Minibinder variants against a Streptomycetaceae oxidoreductase

The target is an SDR family oxidoreductase from Streptomycetaceae.

Target sequence: MTDRKSAATDDARVCLLLGAGGRLGRNFCRYLGTRYRIAAVYRTAGDADAVRRQERVIDPLVPDRPPPEPRTYFYPIVADLADPYSAKRVAELALAAFGHIDLVVNAAVHYDLGPGTSTEFLERLPYQLVINVVRPLQVAVEVYRQSWQATPEENRRNRRNVINLSSVAAFNLYPDSGRLGYSACKAALTMASRHLASELEPAGIRVNALAPNTFPGIVSVQQVLAALCDLDSGSTTGEVRVVDRDPTDSIRREETKKKGDSAPCRTGP

Starting binder sequence: LPLLDNLERVVDRLLSQPPEEQRENFDDAAEEAHSSMKARARARGGSVDPADRERYDALVARGERLLAEAS

The predicted pose of the binder on its target:
């Protein structure tokens, strides 16, 4: 095996990452930035500006001219996923920057807790559904329509994939937690991922869901990222991969938390 | 409240986390715990339970002291 530095990175998979400023997205960029070439979608210019400081633009009036072409290992995009045209736009920009997409990671989350009996909460619920369910599906479909639809054999050869960030909250009830909207969104995204996997299989596209417990509290960020990489490097489609505490690790938690809240403690955002 | 329990777990392990994650992990857990307390108060038609507020404030103060010490 050759110890290939920059040259080997040209073979790196291209990832369109939604929610790059969130908890999973930040750590994806931090720890997997040499494994993937990343089109990273940020909600605000402020989040993108922090990343942009790592990639300086050369002043053209200085003898050190700008590189002949921009480095395309990391490409920040600012887009508000509430905008109905955002899915089309982020797919277009990522394809323009990299020429292709091998992986879509939908990690954008709108986390809004409230009781289902509140009129104000129910008025806010449609927005939560758009961000957490509709837009992730639209981004995957836009990449399909703009690129993947035309190249099924290339898609299979490159094991092209969509990973949707779900949660164990998709499967569990948490009394008095305010998670009606969050849990409903994650359940919807999880089932939609399974259906979309079936629909995109003829195009050679995998669709999988990652469902972690609370991280970094109950599981580590490293466990979540390892599971994400495993889903991407494998061959599965339509899978819902749960990332939860090892049973042996829960012994200490049992000693301190043997009251009636054991089930609610096992879920995360 | 499970998210107050989670904030406690995060604060208990804070300095054992990689330094570049410490502020982020604390801020995220604190925001989630705060949102959970407000959601519970709304569900019960009242204000935030004083015991929950006191516990939250103590955990936040402890986390901030740990982060200041580590810097």
């Amino acid at each position: 095996m050759t110890d290939r530095k920059s040259a080997a990175t040209d073979d790196a998979r291209v990832c369109l990452l939604l929610g790059a400023g969130g908890r999973l997205g930040r750590n994806f960029c931090r720890y997997l930035g040499t494994r993937y070439r990343i089109a990273a979608v940020y909600r605000t210019a402020g989040d993108a500006d922090a990343v942009r400081r790592q990639e300086r633009v050369i002043d053209p009036l200085v003898p050190d001219r700008p590189p002949p072409e921009p480095r395309t290992y990391f490409y920040p995009i600012v887009a508000d996923l509430a905008d109905p045209y955002s899915a089309k736009r982020v797919a277009e920009l990522a394809l323009a920057a990299f020429g292709h997409i091998d992986l879509v990671v939908n990690a954008a989350v709108h986390y809004d807790l409230g009781p289902g009996t509140s009129t104000e909460f129910l008025e806010r619920l449609p927005y939560q559904l758009v961000i957490n369910v509709v837009r992730p599906l639209q981004v995957a479909v836009e990449v399909y329509r703009q690129s993947w639809q035309a190249t099924p054999e290339e898609n299979r050869r490159n094991r092209r994939n969509v990973i949707n960030l779900s949660s164990v909250a998709a499967f569990n009830l948490y009394p008095d937690s305010g998670r009606l909207g969050y849990s409903a969104c994650k359940a919807a995204l999880t089932m939609a991922s399974r259906h979309l996997a079936s629909e995109l299989e003829p195009a050679g596209i995998r669709v999988n869901a990652l469902a972690p417990n609370t991280f970094p509290g109950i599981v580590s960020v490293q466990q979540v990222l390892a599971a994400l990489c495993d889903l991407d490097s494998g061959s599965t489609t339509g899978e819902v991969r749960v990332v939860d505490r090892d049973p042996t690790d829960s012994i200490r938690r049992e000693e301190t938390k043997k009251k009636g809240d054991s089930a609610p403690c096992r879920t995360g955002p | 409240l499970p998210l107050l329990d989670n904030l406690e777990r995060v604060v208990d392990r804070l300095l054992s986390q990689p330094p570049e994650e410490q502020r982020e992990n604390f801020d995220d857990a604190a925001e989630e715990a705060h949102s959970s307390m407000k959601a519970r108060a709304r569900a019960r038609g009242g204000s935030v339970d004083p015991a929950d507020r006191e516990r939250y404030d103590a955990l936040v103060a402890r986390g901030e002291r740990l982060l200041a010490e580590a810097s």

Every structure and outcome here is a computed prediction, and none comes from an experiment.

What is the expected affinity change for the binder's Glu21Phe variant? In the starting design, which serves as the reference until a variant outranks it, Glu21 sits on helix 2, rests against the target's Tyr31 and hydrogen bonds to its Tyr31 and Gln222. The prediction is a decrease. The variant cannot be placed reliably on the target, so its contacts are unknown, but a phenyl ring cannot make glutamate's hydrogen bonds, which may account for the loss.

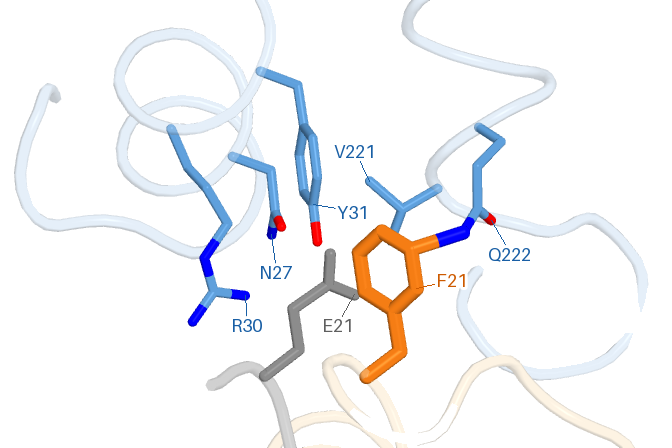
Glu21Phe is shown with the old side chain in gray, the new one in orange and target residues, including Arg30, Tyr31 and Gln222, in blue. Throughout, dashed lines are the polar contacts of just the one model drawn; the text follows the consensus of the predictions, so the two can differ.

What would you expect from Asn6Arg, which replaces a helix 1 residue lying against the target's Thr214? Expect weaker binding, most likely. No dependable bound structure emerges. Arginine may be too long for this spot, or it may add unwelcome positive charge, since the binder's nearby Arg9 is already close to the target's Arg245.

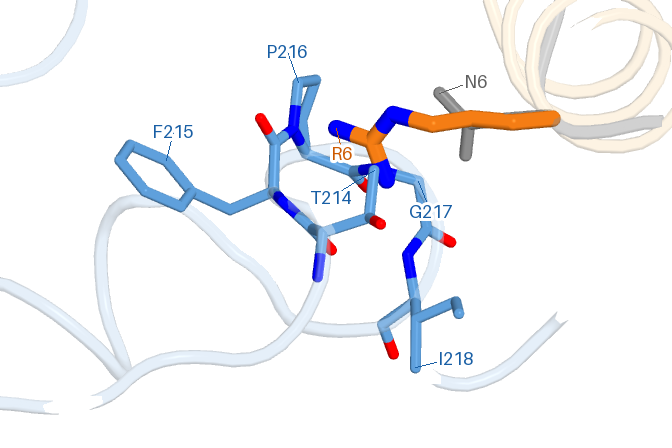
Asn6Arg is laid onto the reference pose, beside target residues Thr214 through Ile218.

Does the binder bind the target better with Glu24Ile? Glu24, on helix 2, lies along the target's Arg26 and forms salt bridges with its Arg26 and Arg30. No, binding is predicted to be worse. The new arrangement is uncertain, but a hydrocarbon side chain offers these arginines no countercharge, and that is the likely cost.

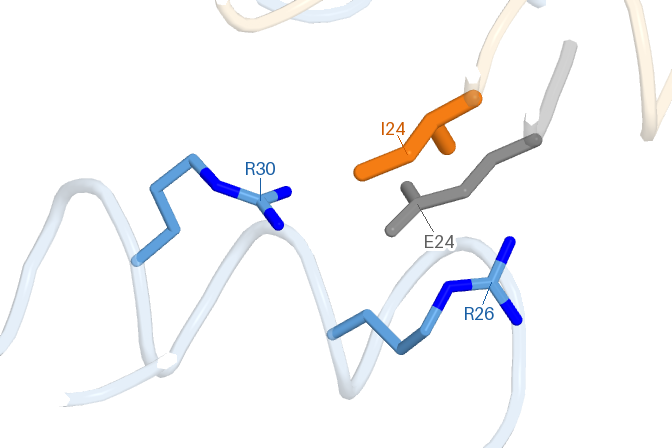
Glu24Ile is shown with the target's Arg26 and Arg30.

How would you summarise the binding consequence of Ala43Lys? Ala43, far along helix 2, only grazes the target's Pro115 and Asp176. Predicted binding is reduced. Lysine might seem a natural partner for that aspartate, but there is no trustworthy pose to show such a pairing. One possibility is that another positive charge sits poorly among the binder's Arg40, Arg42 and Arg44.

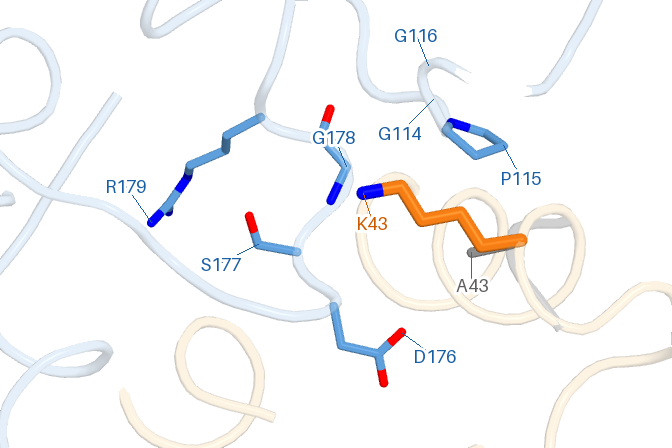
Ala43Lys is laid onto the reference pose, near target residues including Pro115 and Asp176.

True or false: would Ala43Ile, replacing the same alanine at the fringe of the target's Pro115 and Asp176, cost the binder some of its binding? False; it makes a large gain in predicted binding, and this variant becomes the reference. Ile43 settles against both of those loop residues. A branched, nonpolar side chain probably fills space that alanine leaves open, and the lysine result suggests that added size alone is not enough.

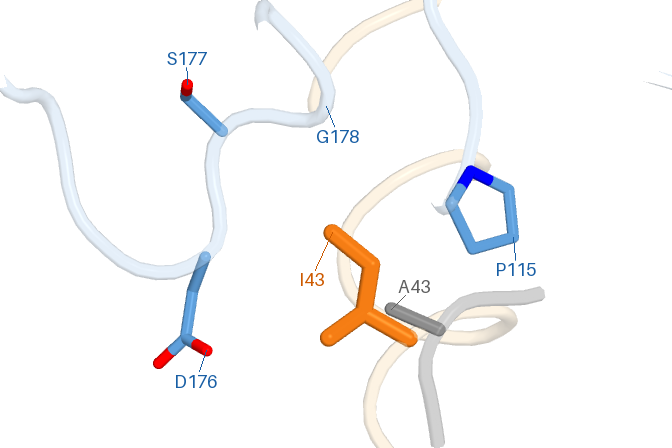
Ala43Ile is shown with the target's Pro115, Asp176, Ser177 and Gly178.

Does Glu24Val, which removes the helix 2 glutamate paired with the target's Arg26 and Arg30, compromise recognition? Yes, modelled recognition is compromised, and Glu24 stays. Valine still touches Arg26, but the salt bridges from this position are gone. The binder's Glu21 picks up a salt bridge to Arg30 while losing its packing against the target's Tyr31. With both isoleucine and valine falling short, charge appears to be what matters at position 24.

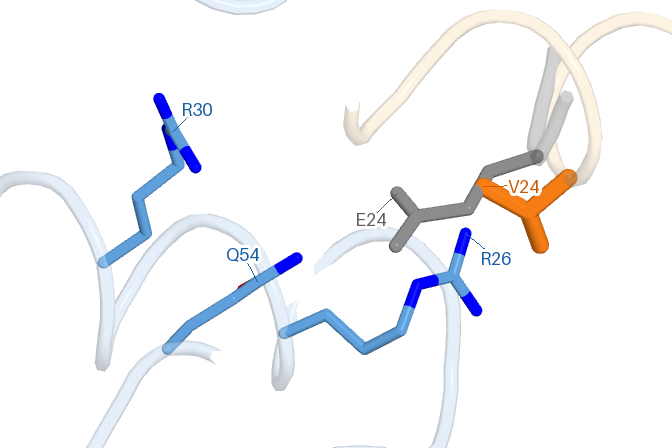
Glu24Val is shown with the target's Arg26, Arg30 and Gln54.

What affinity change is expected for Gln17Tyr, at a binder loop residue that has no lasting contact with the target? An increase is predicted, and the mutation joins Ile43 in the reference. Tyr17 lies against the target's Pro216. Aromatic rings pair well with proline rings, so the gain plausibly comes from giving this position a surface to rest on.

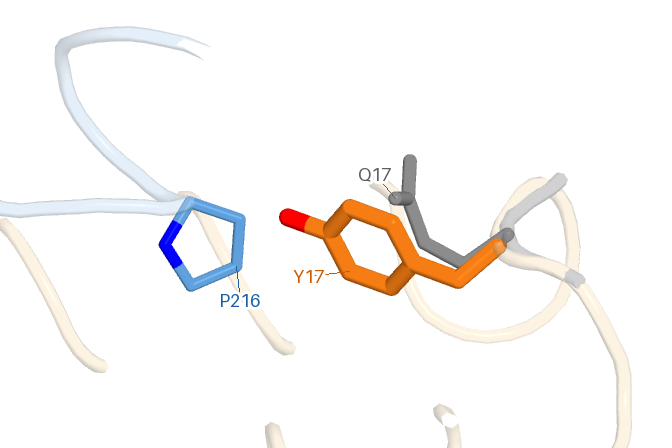
Gln17Tyr is shown with the target's Pro216.

What would you expect if Asp28Arg were applied to the binder? Asp28, on helix 2, leans on the target's Arg23 and forms salt bridges with its Arg23 and Arg26. Expect much weaker binding. The prediction gives no convincing placement for this variant. The likely cause is the charge reversal, which turns attraction to the target's arginines into repulsion.

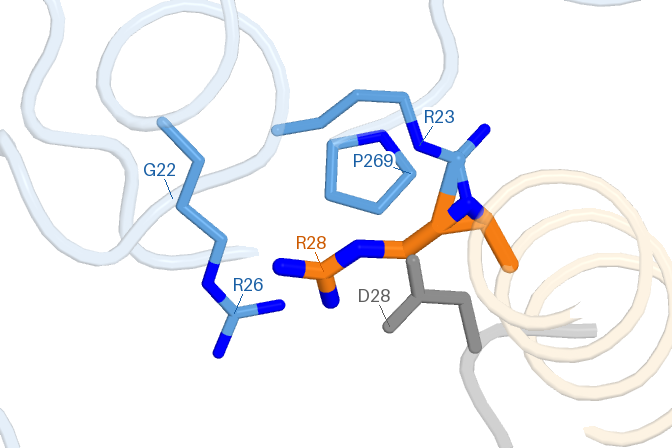
Asp28Arg is shown with target residues including Arg23 and Arg26.

Does the binder do better with Ala39Ser, where the helix 2 alanine sits against the target's Leu113? No, its computed binding is worse. Serine keeps that contact, so the contacts alone do not explain the result. A polar hydroxyl may simply be a poorer neighbour for leucine than a methyl group is.

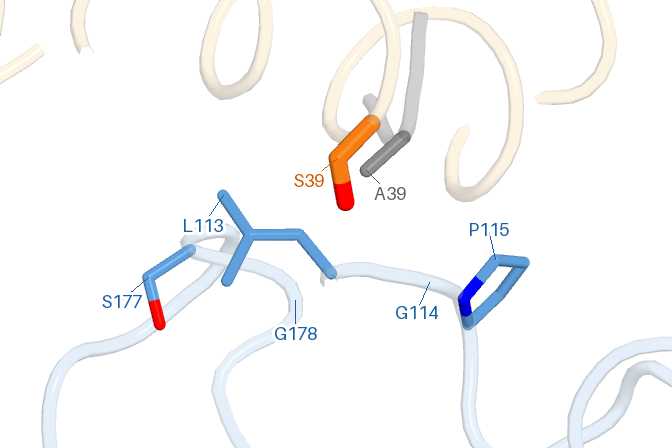
Ala39Ser is shown with target residues including Leu113, Pro115 and Ser177.

What is the binding consequence of making Leu3Met, Tyr17Trp and Ser36Thr together? Leu3, on helix 1, brushes the target's Tyr111 and Arg179; Tyr17, in the loop, rests on the target's Pro216; and Ser36, on helix 2, just reaches the target's Leu113. Predicted binding is enhanced, and all three mutations enter the reference.

Met3 makes only glancing contact with the target's Arg179 and Thr214, and Trp17 stays on Pro216. Thr36 now fits against the target's Ser177 and hydrogen bonds to its Arg179. Elsewhere, the binder's Arg40 gains a salt bridge to the target's Asp176, and the binder's Glu21 takes over from Glu20 in packing against the target's Arg30. The threonine's new contacts and the broader ring at position 17 could both help, but this trial cannot divide the credit.

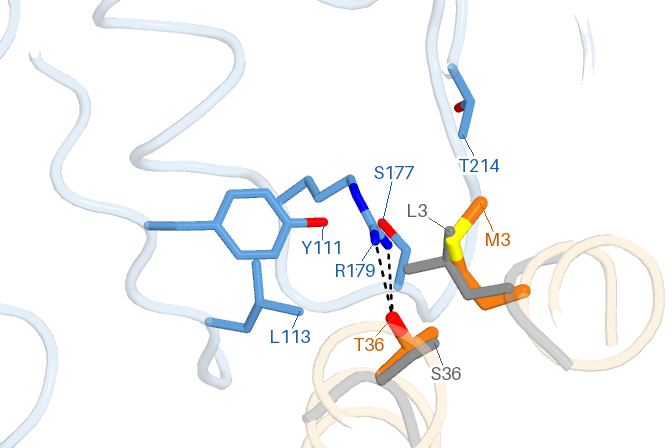
Ser36Thr and Leu3Met are shown with the target's Tyr111, Leu113, Ser177, Arg179 and Thr214.

True or false: would Asp28Arg cost this updated reference some of its binding? Asp28 still forms salt bridges with the target's Arg23 and Arg26. True, some binding is predicted to be lost, and the aspartate is kept. This time the variant can be placed, and Arg28 sits close to the target's Arg26 with the salt bridges gone. That supports charge repulsion as a reason in both backgrounds.

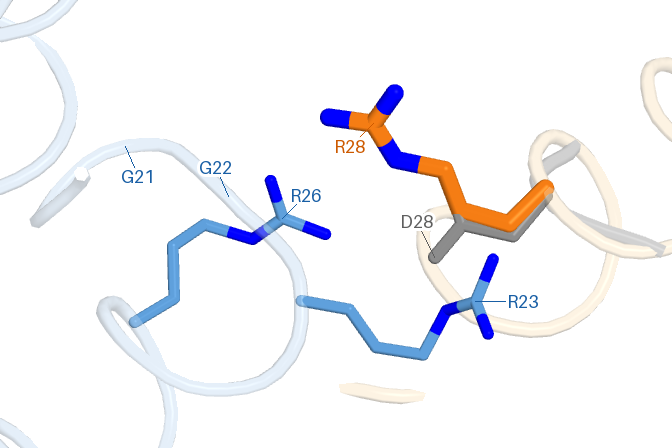
Asp28Arg is shown with the target's Gly21, Gly22, Arg23 and Arg26.

Does the combination of Arg9Ser, Glu21Tyr and Glu32Ser compromise recognition of the target? Arg9, on helix 1, hydrogen bonds to the backbone of the target's Gly217 and lies against its Ile218, near its like-charged Arg245. On helix 2, Glu21 contacts the target's Arg30 and Tyr31, hydrogen bonding to the latter, while Glu32 forms a salt bridge with the target's Arg23 and touches its Tyr111. Yes, predicted recognition is badly compromised, and the reference is unchanged.

Ser9 keeps the backbone hydrogen bond but rests on Gly217 instead of Ile218. Tyr21 retains Arg30 and loses Tyr31, and Ser32 hardly reaches Arg23. The binder also shifts, bringing its Asn6 against the target's Thr214 and breaking the salt bridge from its Arg40 to the target's Asp176. Removing acids that face an arginine-rich helix is a plausible cause, though no single mutation can be blamed.

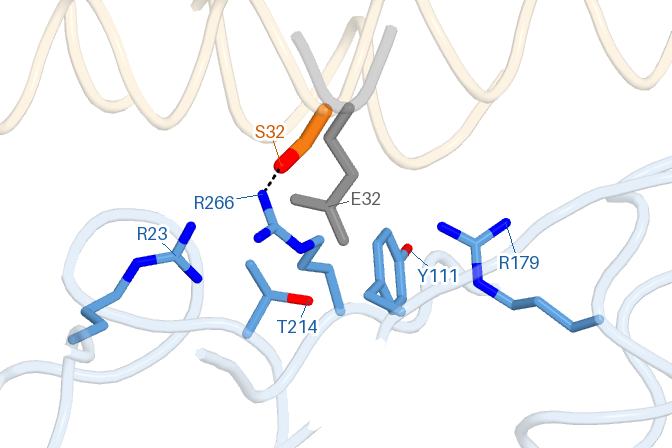
Glu32Ser is shown with target residues including Arg23, Tyr111 and Arg179.

What is the expected affinity change for Glu21Asp, which shortens the helix 2 acid that lies against the target's Arg30 and Tyr31 and hydrogen bonds to the tyrosine? A decrease is predicted. Asp21 keeps the hydrogen bond and forms a salt bridge with Arg30, but it no longer packs against either residue. Taken with the phenylalanine result, this suggests that position 21 benefits from glutamate's reach as well as its polar tip.

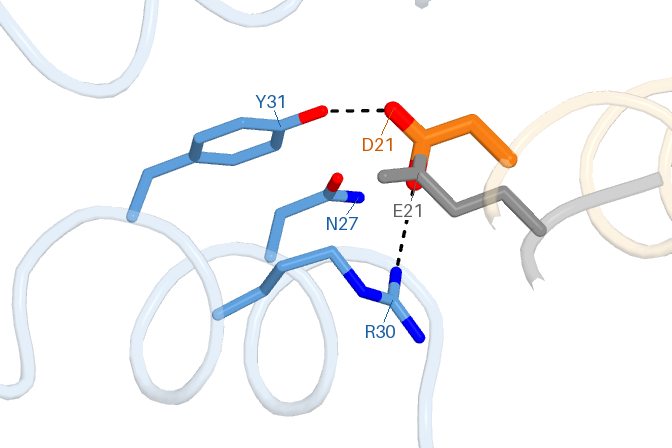
Glu21Asp is shown with the target's Asn27, Arg30 and Tyr31.

What would you expect from Glu20Gln, at a helix 2 residue that now only skims the target's Arg30? Expect roughly unchanged binding, so the reference keeps Glu20. Glutamine makes the same faint contact, and although the binder's Arg42 loses a salt bridge to the target's Glu120, the ranking hardly moves. The charge at position 20 seems to matter little, probably because it is so loosely engaged.

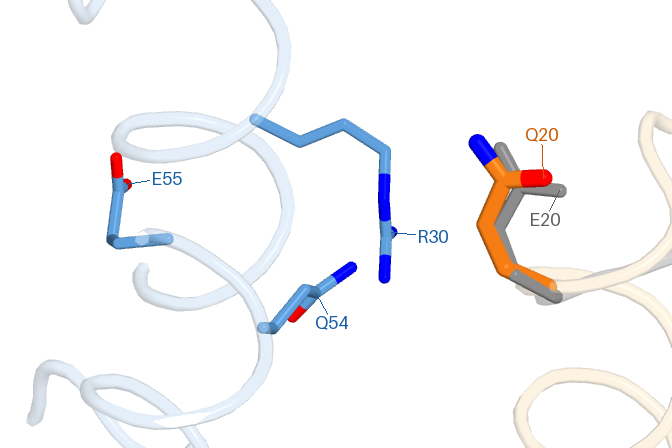
Glu20Gln is shown with the target's Arg30, Gln54 and Glu55.

Does the binder bind better with Trp17Ile, which replaces the loop's aromatic ring on the target's Pro216? No, predicted binding is worse, and Trp17 stays. Isoleucine finds no consistent contact with the target. The binder also loses the hydrogen bond from Arg9 to target Gly217, the packing of Glu21 on target Arg30 and the salt bridge from Arg42 to target Glu120. New hydrogen bonds, from binder Asn6 to the backbone of Pro216 and from Glu21 to target Gln222, apparently do not compensate. Being nonpolar seems insufficient here, and a broad ring that reaches the proline is the likelier requirement.

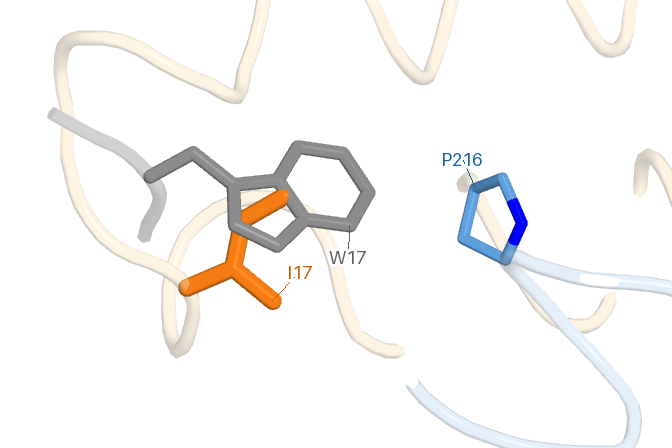
Trp17Ile is shown with the target's Pro216.

The best design of the series carries Leu3Met, Gln17Trp, Ser36Thr and Ala43Ile relative to the start. It ranks far above the starting design in predicted binding, and its interface is modelled with confidence.

Its sequence: LPMLDNLERVVDRLLSWPPEEQRENFDDAAEEAHSTMKARARIRGGSVDPADRERYDALVARGERLLAEAS

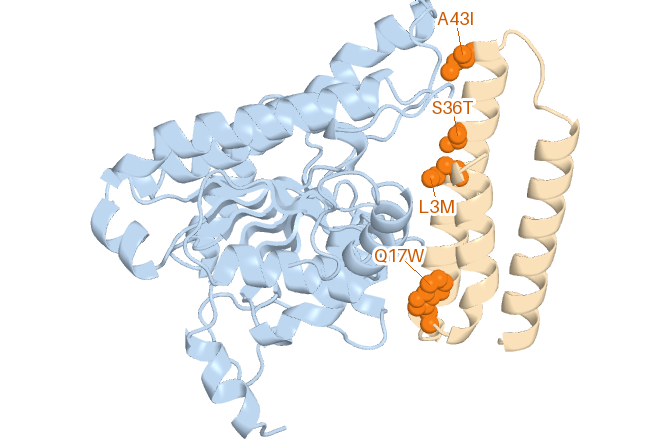
The whole final complex is shown with the target in pale blue, the binder in pale orange and the side chains that differ from the start as orange spheres.

Against this target, the predictions favor an acidic stripe along binder helix 2, made of Glu21, Glu24, Asp28 and Glu32, facing the target's Arg23, Arg26 and Arg30. Positions 24 and 28 appear to need their negative charge, and position 21 does best as glutamate, which also engages the target's Tyr31. The case for Glu32 is less direct, since it changes only alongside other mutations. Position 20 tolerates a neutral amide.

Against the target's loops, the predictions favor close nonpolar packing: isoleucine at binder position 43 on Pro115 and Asp176, an aromatic ring at position 17 on Pro216, and alanine at position 39 on Leu113. Polar contacts complete the modelled interface, with binder Arg9 and Arg13 on the backbone of target Gly217, binder Thr36 on target Arg179, and binder Arg40 and Arg44 on target Asp176, although none of these is tested alone. The predictions argue against positive charge at binder positions 6, 28 and 43, nonpolar replacements at 24, a shorter acid or an aromatic ring at 21, serine at 39, and trading the ring at 17 for a branched aliphatic side chain.